# Binding a DUF6314 protein from Palleronia

The target is a DUF6314 domain-containing protein from Palleronia. Its binding site is made mostly of β-strands, with a few loops, and mixes hydrophobic and aromatic side chains with charged ones.

Target sequence: MTPQLEDFEGAWRLTRIVADRRDTPDANFTGSARFTPDGPVLRYVETGRLEMGETVLEAEQSHLWRMDGNRFRVCFADGRPFHSFDASVLQPEARHDCAPDLYLVRYDFTAWPAWTAEWTVTGPRKDYVATSRYSRPDR

The starting design is a 71-residue minibinder: PTDLSGATLTIRYTDAAGVERVLRVRVDDVDRNPDLRLRFPPGATAEVAGIRVRLPTVVNPRRLVRALETL

This is the structural model for those sequences.
């Protein structure tokens, strides 16, 4: 059974590990995400602590999620398109072209409500994988 | 993850005299001085491409950009 847009609503525990193939330290992000309804859209906000080598930052970012036909559509906070994926598939894939770089994401909803997003980023100056794991806070 | 190419970091802080300051750092320029260290008073923040962060006291702009692009 695939998640519907409303199934994402509310709070999530979030961890992200970034494995960088270049001469940059791996990164770890620990925090939370929240999807909040705003009309037909869910506002996605993540906040947490990013650690990369000696660098430690408290960080926040936002996206917009909506349903468009049989696809989820994800946009940057200002509404520009980011990516979309098939809402009827448990392991959908998407791409976001930002030449010369390529961003590929693979979602995995097979263990819902636990889910993952794995971004593979390649380009002349980029070569890393960022894996985000989401789970519901305390049962 | 976020592509920060061509973007500008906007850093905001309150200086010792209590005056709000804005420092703009071009992402594409951070490799020109890769060992640069900037010191900010407590409470300094940075924003780029919809990402907001609270900064540590000592910031290397190159390392900051590499960390932020992973978000």
């Amino acid at each position: 059974m695939t998640p519907q847009l409303e199934d994402f609503e509310g709070a999530w525990r979030l961890t992200r590990i970034v494995a960088d193939r270049r001469d940059t330290p791996d990164a770890n992000f620990t925090g939370s995400a929240r999807f909040t309804p705003d009309g037909p859209v869910l506002r996605y906000v993540e906040t947490g602590r990013l650690e990369m080598g000696e660098t430690v930052l408290e960080a926040e970012q936002s996206h917009l999620w909506r349903m468009d036909g049989n696809r989820f559509r994800v946009c940057f906070a200002d509404g520009r398109p980011f990516h979309s994926f098939d809402a009827s598939v448990l392991q959908p894939e998407a791409r976001h072209d930002c030449a010369p770089d390529l961003y590929l994401v693979r979602y995995d909803f097979t263990a819902w409500p636990a889910w993952t997003a794995e971004w593979t980023v390649t380009g002349p100056r980029k070569d890393y994988v960022a894996t985000s794991r989401y789970s519901r806070p305390d049962r | 993850p976020t592509d920060l190419s061509g973007a500008t970091l906007t850093i905001r802080y309150t200086d010792a005299a209590g005056v709000e300051r804005v420092l703009r750092v071009r992402v594409d320029d951070v490799d020109r001085n890769p060992d640069l260290r900037l010191r900010f008073p407590p409470g300094a923040t940075a924003e780029v491409a919809g990402i907001r962060v609270r900064l540590p006291t000592v910031v290397n702009p190159r390392r900051l950009v590499r960390a932020l692009e992973t978000l």

All structures and outcomes here are predictions, and none has been tested in the laboratory. Each mutant is built on and compared with the baseline, the best design so far. Residues belong to the binder unless identified as the target's.

## The paired strand and the second helix

Would R52M+L64Q bind the target more weakly than the baseline, or more strongly? Far more weakly, the model predicts. Arg52 pairs its backbone with target Glu60 and forms a salt bridge to it, while Leu64, in the second helix, rests on target Leu57. The mutant has no reliable pose, and either the lost charge or the polar glutamine could be responsible.

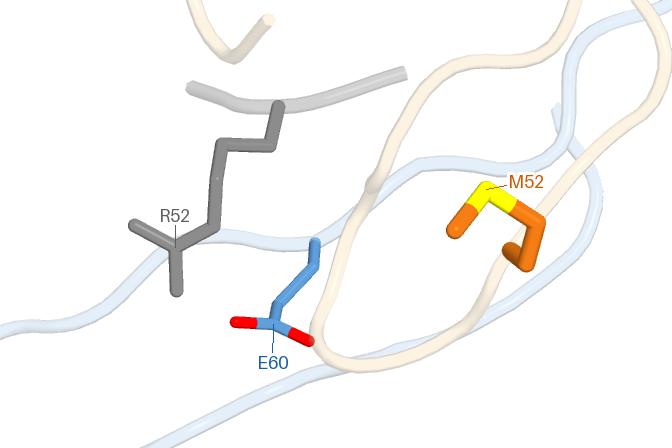
R52M is overlaid on the earlier pose beside target Glu60, with the old side chain gray, the new one orange and the target blue. Only one of the repeated predictions is pictured each time, with dashes for its possible hydrogen bonds; the description keeps to bonds found in a majority of the models.

Does E69L+L71V hold the target as well as before? No, its predicted hold is much poorer, with no convincing placement. Glu69 bonds to target Tyr128 through the backbone, and the terminal Leu71 nestles against target Phe29 and Leu50. Valine may be too short for that hydrophobic patch, though its effect is not isolated.

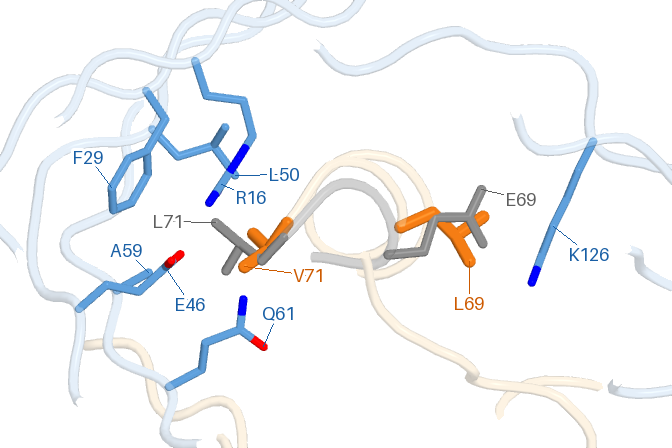
L71V and E69L are shown with target Phe29, Leu50, Gln61 and Lys126.

In the model, does D3L+V53Y+A67V tighten or loosen the complex? It loosens it greatly, leaving the binding mode uncertain. Asp3, in the opening loop, lies against target Cys98 and Tyr103 and makes a salt bridge to target Lys126 that leucine cannot form. Larger side chains may also crowd Val53's place beside target Glu58 and Ala59, or Ala67's beside target Met52.

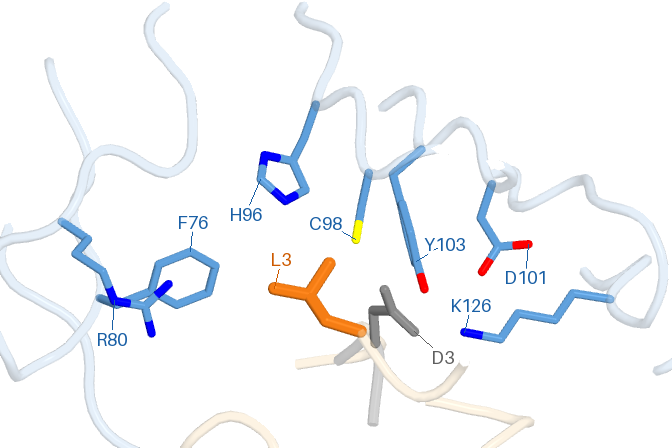
D3L appears among target Cys98, Asp101, Tyr103 and Lys126.

Is complex formation favoured or disfavoured by R52K+R54K+L68A? Neither; the prediction is about the same, and the baseline stays. Both lysines keep the strand's backbone hydrogen bonds to target Glu60 and Glu58. The salt bridge at position 52 disappears, as does Leu68's faint contact with target Leu50 and Leu57, so these seem dispensable here.

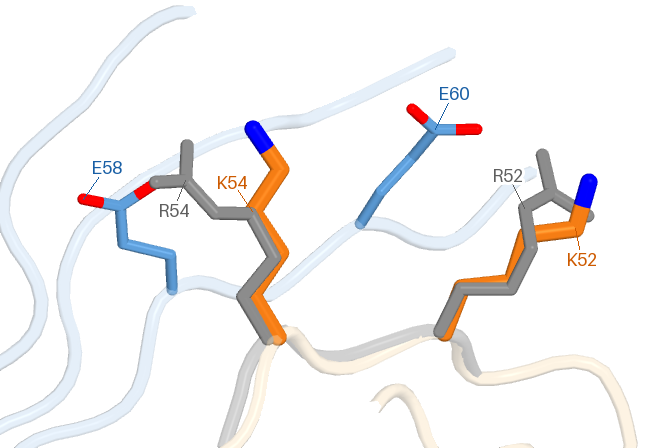
R52K and R54K are shown with target Glu58 and Glu60.

Suppose R54P+P56E is swapped in: is that an upgrade for binding? No, a large predicted downgrade. Proline has no amide hydrogen, and position 54 loses its backbone bond to target Glu58, probably weakening the strand pairing. In the next loop, Pro56's packing on target Leu57 gives way to a glutamate that only grazes target Val56.

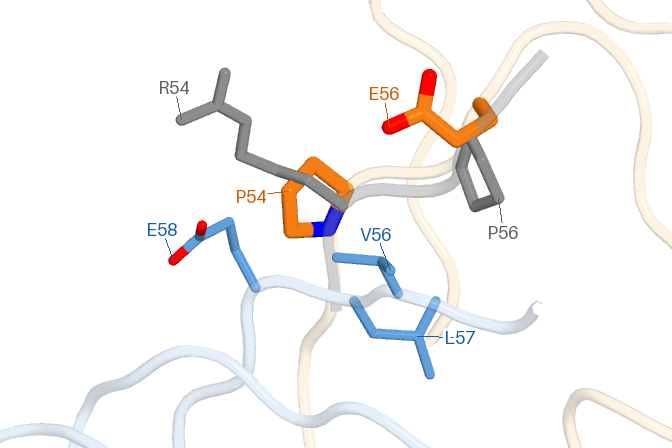
R54P and P56E are drawn with target Val56, Leu57 and Glu58.

## The chain ends and the start of the strand

Is T2W+R66S+E69Y a better binder, a worse one or equivalent? Worse, by prediction. Where Thr2 and Arg66 make only light contact, Trp2 reaches target Phe76 and Gln61, and Ser66 meets target Met52. Tyr69 keeps the backbone bond to target Tyr128 and leans on target Lys126. Losses elsewhere may outweigh these gains: Pro1 leaves target Tyr128, Asp3 stops packing against target Tyr103, and Asp31 loses its salt bridge to target Arg125.

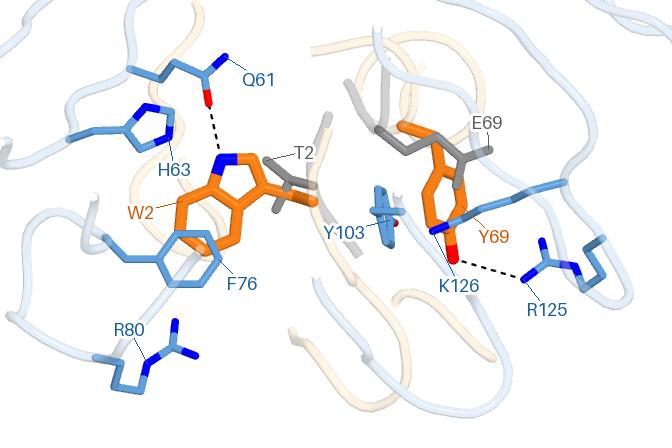
T2W and E69Y appear with target Gln61, Phe76, Tyr103 and Lys126.

Would T2I+D3Y+V53N bind more weakly or more strongly? Much more weakly, in a prediction that settles on no clear pose. Thr2 has little contact to lose, but Tyr3 cannot replace the charge pairing with target Lys126, and Asn53 puts a polar group where valine meets target Ala59. Any of the mutations could contribute.

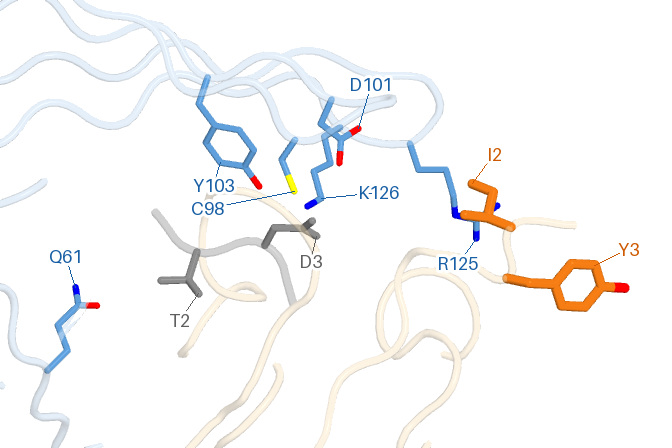
D3Y and T2I are overlaid on the earlier pose near target Gln61, Cys98, Tyr103 and Lys126.

Does G50N+R52Y hold the target as well as the baseline does? No, it is predicted to hold less well, and in a different pose. Tyr52 lies against target Glu58 and Glu60 and hydrogen-bonds to the latter, but Arg52's backbone pairing and salt bridge are gone. Position 50 hardly meets the target in either form, so glycine may matter for the shape of the loop entering the strand.

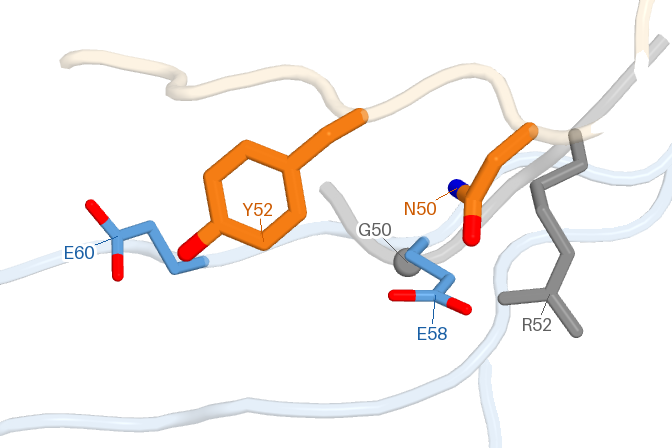
R52Y and G50N are shown with target Glu58 and Glu60, the old binder laid onto the new pose.

Does I51P+L68Y tighten or loosen the modelled complex? It loosens it considerably. Pro51 engages target Gln61 more than isoleucine does, while Tyr68, like leucine, only brushes target Leu57. Along the strand, Arg52 loses its salt bridge and Val53 leaves target Glu58, suggesting distortion by proline that new helix contacts with target Arg22, Asp23 and Pro25 do not offset.

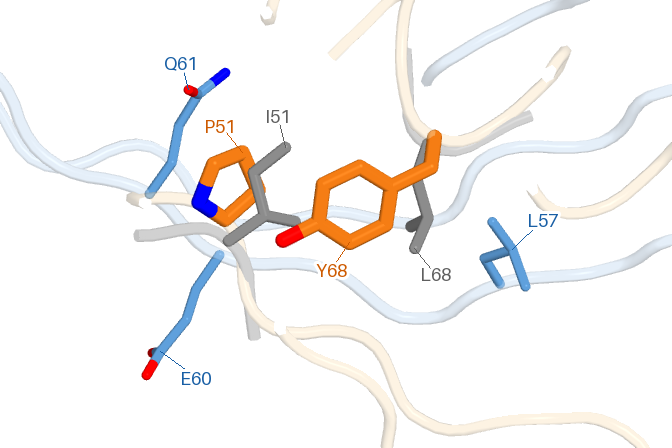
I51P and L68Y are drawn with target Leu57, Glu60 and Gln61.

Does D31E+L71I favour or disfavour complex formation? It disfavours it in the model. In the first helix, Glu31 loses aspartate's salt bridge to target Arg125. Ile71 keeps contact with target Leu50 and gains a backbone bond to target Arg16, but no longer packs against target Phe29. Leucine's branching may fit this patch better.

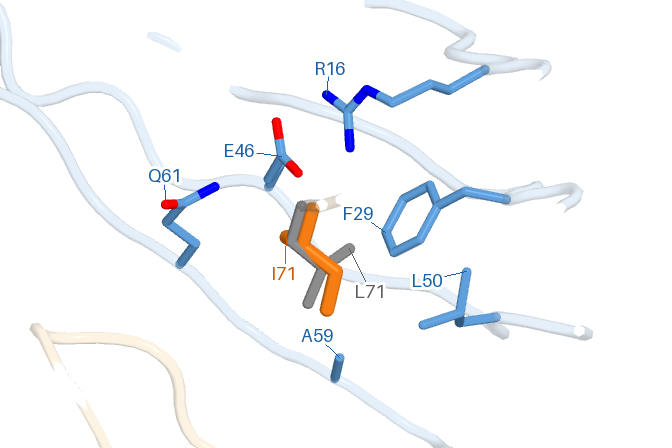
L71I appears among target Arg16, Phe29, Leu50 and Gln61.

## The strand and the flanking loops

Would swapping in R52Y+L55I be an upgrade? Yes, a predicted upgrade, and it becomes the baseline. Tyr52 gives up the salt bridge but keeps the backbone pairing with target Glu60, and Ile55, like leucine, only skims target Leu57. Thr70 gains contact with target Tyr128 and Leu71 a backbone bond to target Arg16, while Asp31, Val53 and Pro56 lose contacts. These trades do not clearly explain the gain, but the result casts suspicion on G50N in the earlier Tyr52 mutant.

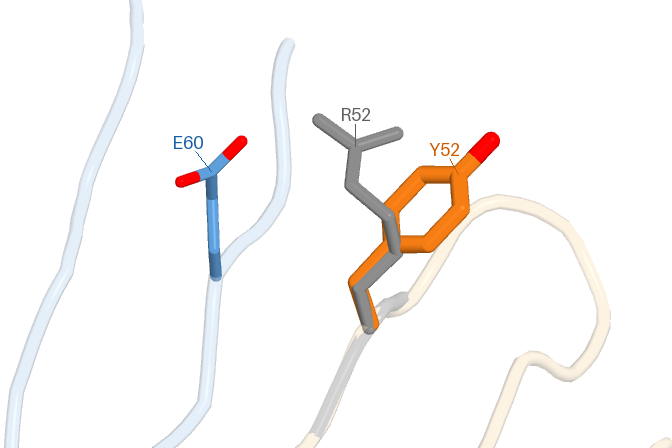
R52Y is shown beside target Glu60.

How does D3W+R66Y+L71Y rate: better, worse or equivalent? Far worse as computed, with no dependable pose. Replacing Arg66 removes a positive charge near target Arg22, which might help on its own. However, Trp3 cannot form the salt bridge to target Lys126, and Tyr71 may be too large or polar for leucine's seat on target Phe29 and Leu50.

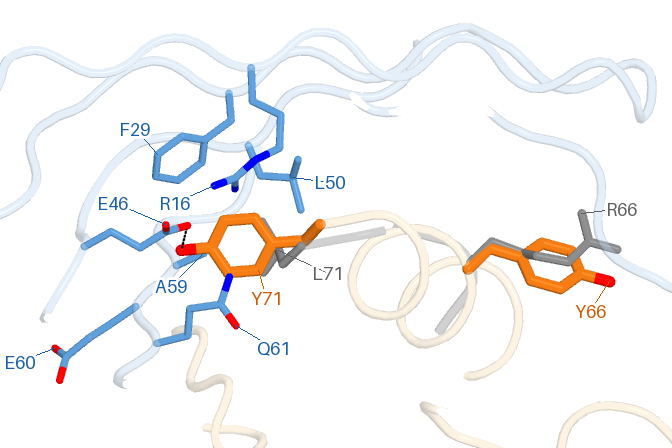
L71Y and R66Y are drawn with target Arg16, Phe29, Leu50 and Gln61.

Would T2V+I55L+P56D bind more weakly or more strongly? More strongly, the model predicts, and it becomes the baseline. Where Pro56 makes only glancing contact, Asp56 forms a salt bridge with target Arg49 and a backbone bond with target Val56, despite the like charge of target Glu58 nearby. The restored Leu55 settles on target Leu57, Thr57 bonds to the backbone of target Glu54, and position 2 stays peripheral. Extended strand pairing plausibly outweighs losses such as Asp3's salt bridge, though no mutation is tested alone.

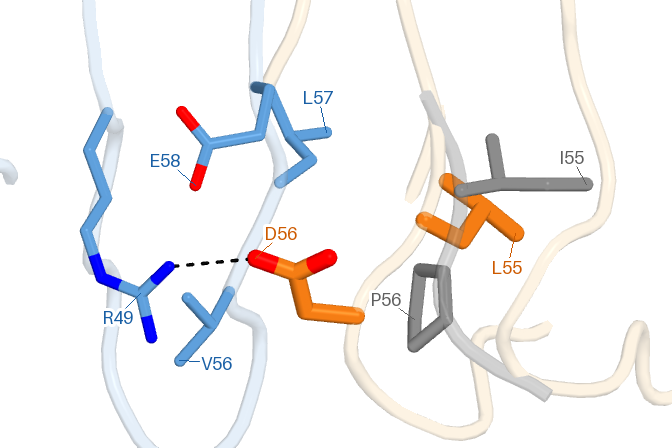
P56D and I55L appear with target Arg49, Val56, Leu57 and Glu58.

Does V2T+I51L+D56L hold the target as well as before? No, the modelled hold is far weaker and the placement unresolved. Leu56 cannot pair with the charge of target Arg49, a plausible cause. Reshaping Ile51, which lies against target Gln61, may add to the cost, whereas Val2 has only a slight contact with target Tyr103 to lose.

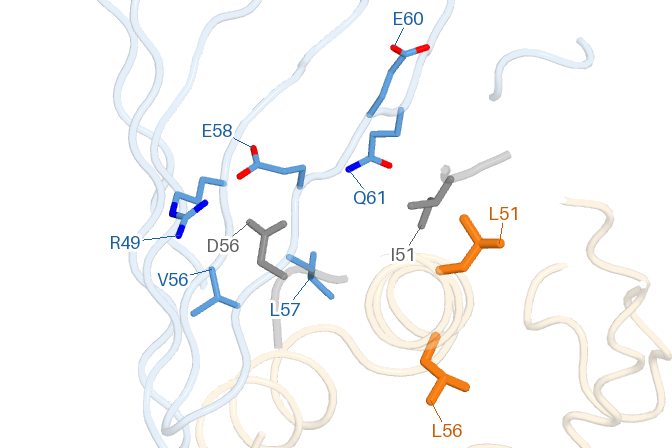
D56L and I51L are overlaid on the earlier pose near target Arg49, Val56 and Gln61.

## The terminal pockets and the strand's surroundings

In the model, does P1M+D56L+E69Q tighten or loosen the complex? It loosens it sharply, and no trustworthy pose emerges. Compact Pro1 sits among target Tyr103, Trp119, Val121, Tyr128 and Ala130, where a flexible methionine may fit poorly. Asp56's charge is again removed, while Gln69 could in principle keep the backbone bond to target Tyr128.

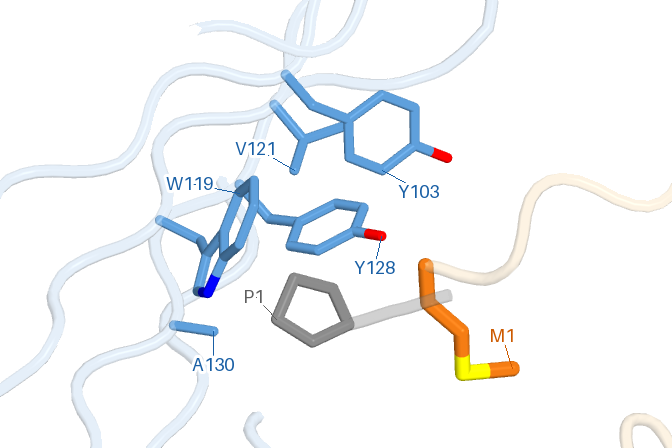
P1M is overlaid on the earlier pose among target Tyr103, Trp119, Val121, Tyr128 and Ala130.

Is complex formation favoured or disfavoured by L36Y+Y52R? Strongly disfavoured, by prediction. Loop position 36 has no lasting target contact in either form. Arg52 keeps the backbone pairing and regains its salt bridge to target Glu60, yet Pro1 leaves target Ala130 and Arg63 leaves target Met52. The contacts do not account for so large a drop.

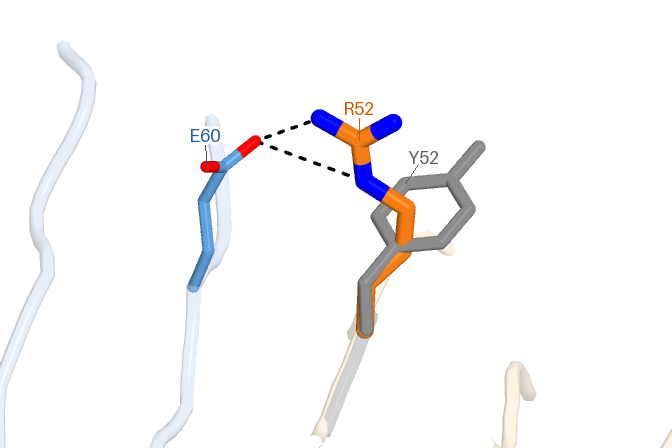
Y52R is drawn beside target Glu60.

Suppose T70W+L71W goes in: is that an upgrade? No, a steep predicted downgrade, with no well-defined complex. Thr70 fits against target Val18 and Ala27, and Leu71 against target Phe29, Leu50 and Ala59. These surfaces are hydrophobic, but probably lack room for adjacent indole rings.

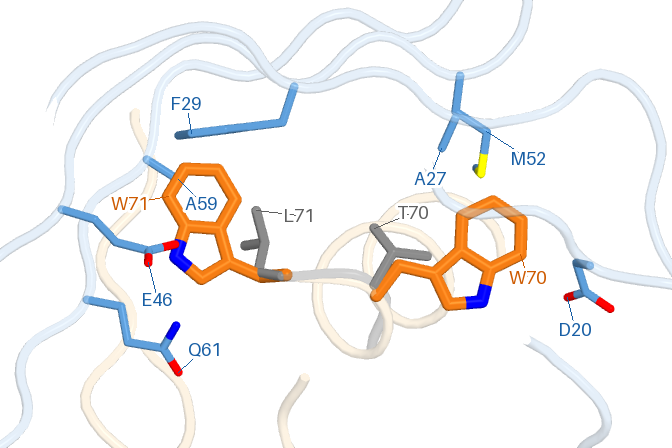
L71W and T70W appear with target Ala27, Phe29, Met52 and Ala59.

Is Y52R+V58P a better binder, a worse one or equivalent? Much worse, as modelled. Position 52 keeps its backbone bond to target Glu60, and neither Val58 nor Pro58 steadily touches the target. Although Asp3 regains its salt bridge, Leu55 leaves target Leu57 and Asp56 loses its bridge to target Arg49. Proline may bend this loop unfavourably, but the loss of Tyr52 may also count.

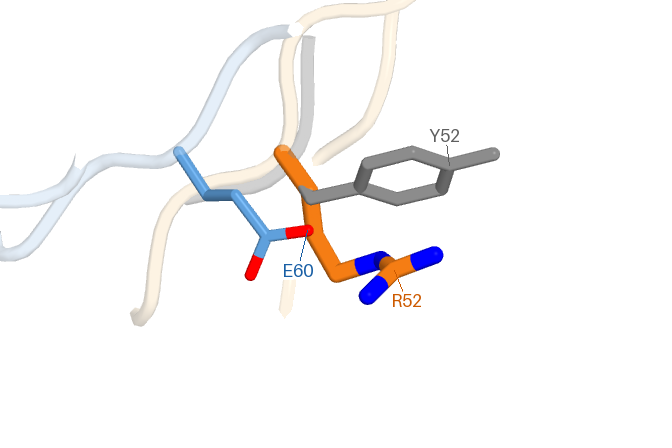
Y52R is shown with target Glu60.

## The whole interface

The best design comes from the T2V+I55L+P56D mutant. It differs from the start by T2V+R52Y+P56D and is predicted to bind far better, with a confidently modelled interface.

Its sequence: PVDLSGATLTIRYTDAAGVERVLRVRVDDVDRNPDLRLRFPPGATAEVAGIYVRLDTVVNPRRLVRALETL

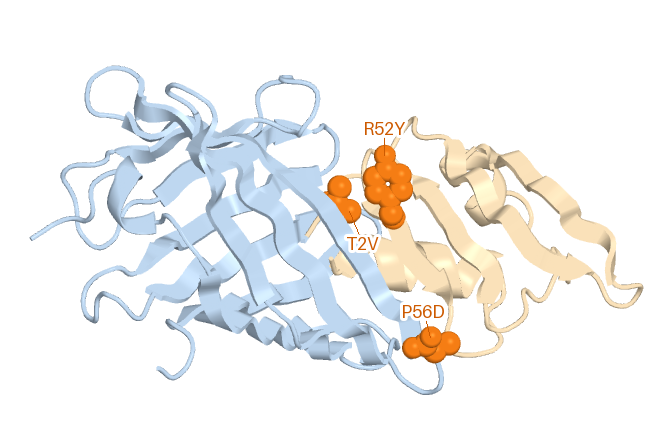
The final complex shows the target in pale blue, the binder in pale orange and the side chains that differ from the start as orange spheres.

The predictions favour a binder strand that pairs its backbone with target Glu60, Glu58 and Val56 through positions 52, 54 and 56. They prefer designs with tyrosine at 52, for reasons the contacts leave unclear, and aspartate at 56, facing target Arg49. Position 54 accepts arginine or lysine, while hydrophobic Val53 and Leu55 cover target Leu57.

At the chain ends, the predictions favour modest side chains: Pro1 in the target's aromatic cluster, Asp3 beside target Cys98 and Tyr103, Ala67 and Thr70 on the helix face, and Leu71 on target Phe29 and Leu50.

They disfavour designs with proline at 51, 54 or 58, leucine at 56, bulky hydrophobic residues at 3, or aromatic or β-branched replacements for Leu71. Because every mutant combines mutations, these preferences are inferences, but together they suggest that backbone pairing and close fit matter more for predicted binding than added bulk.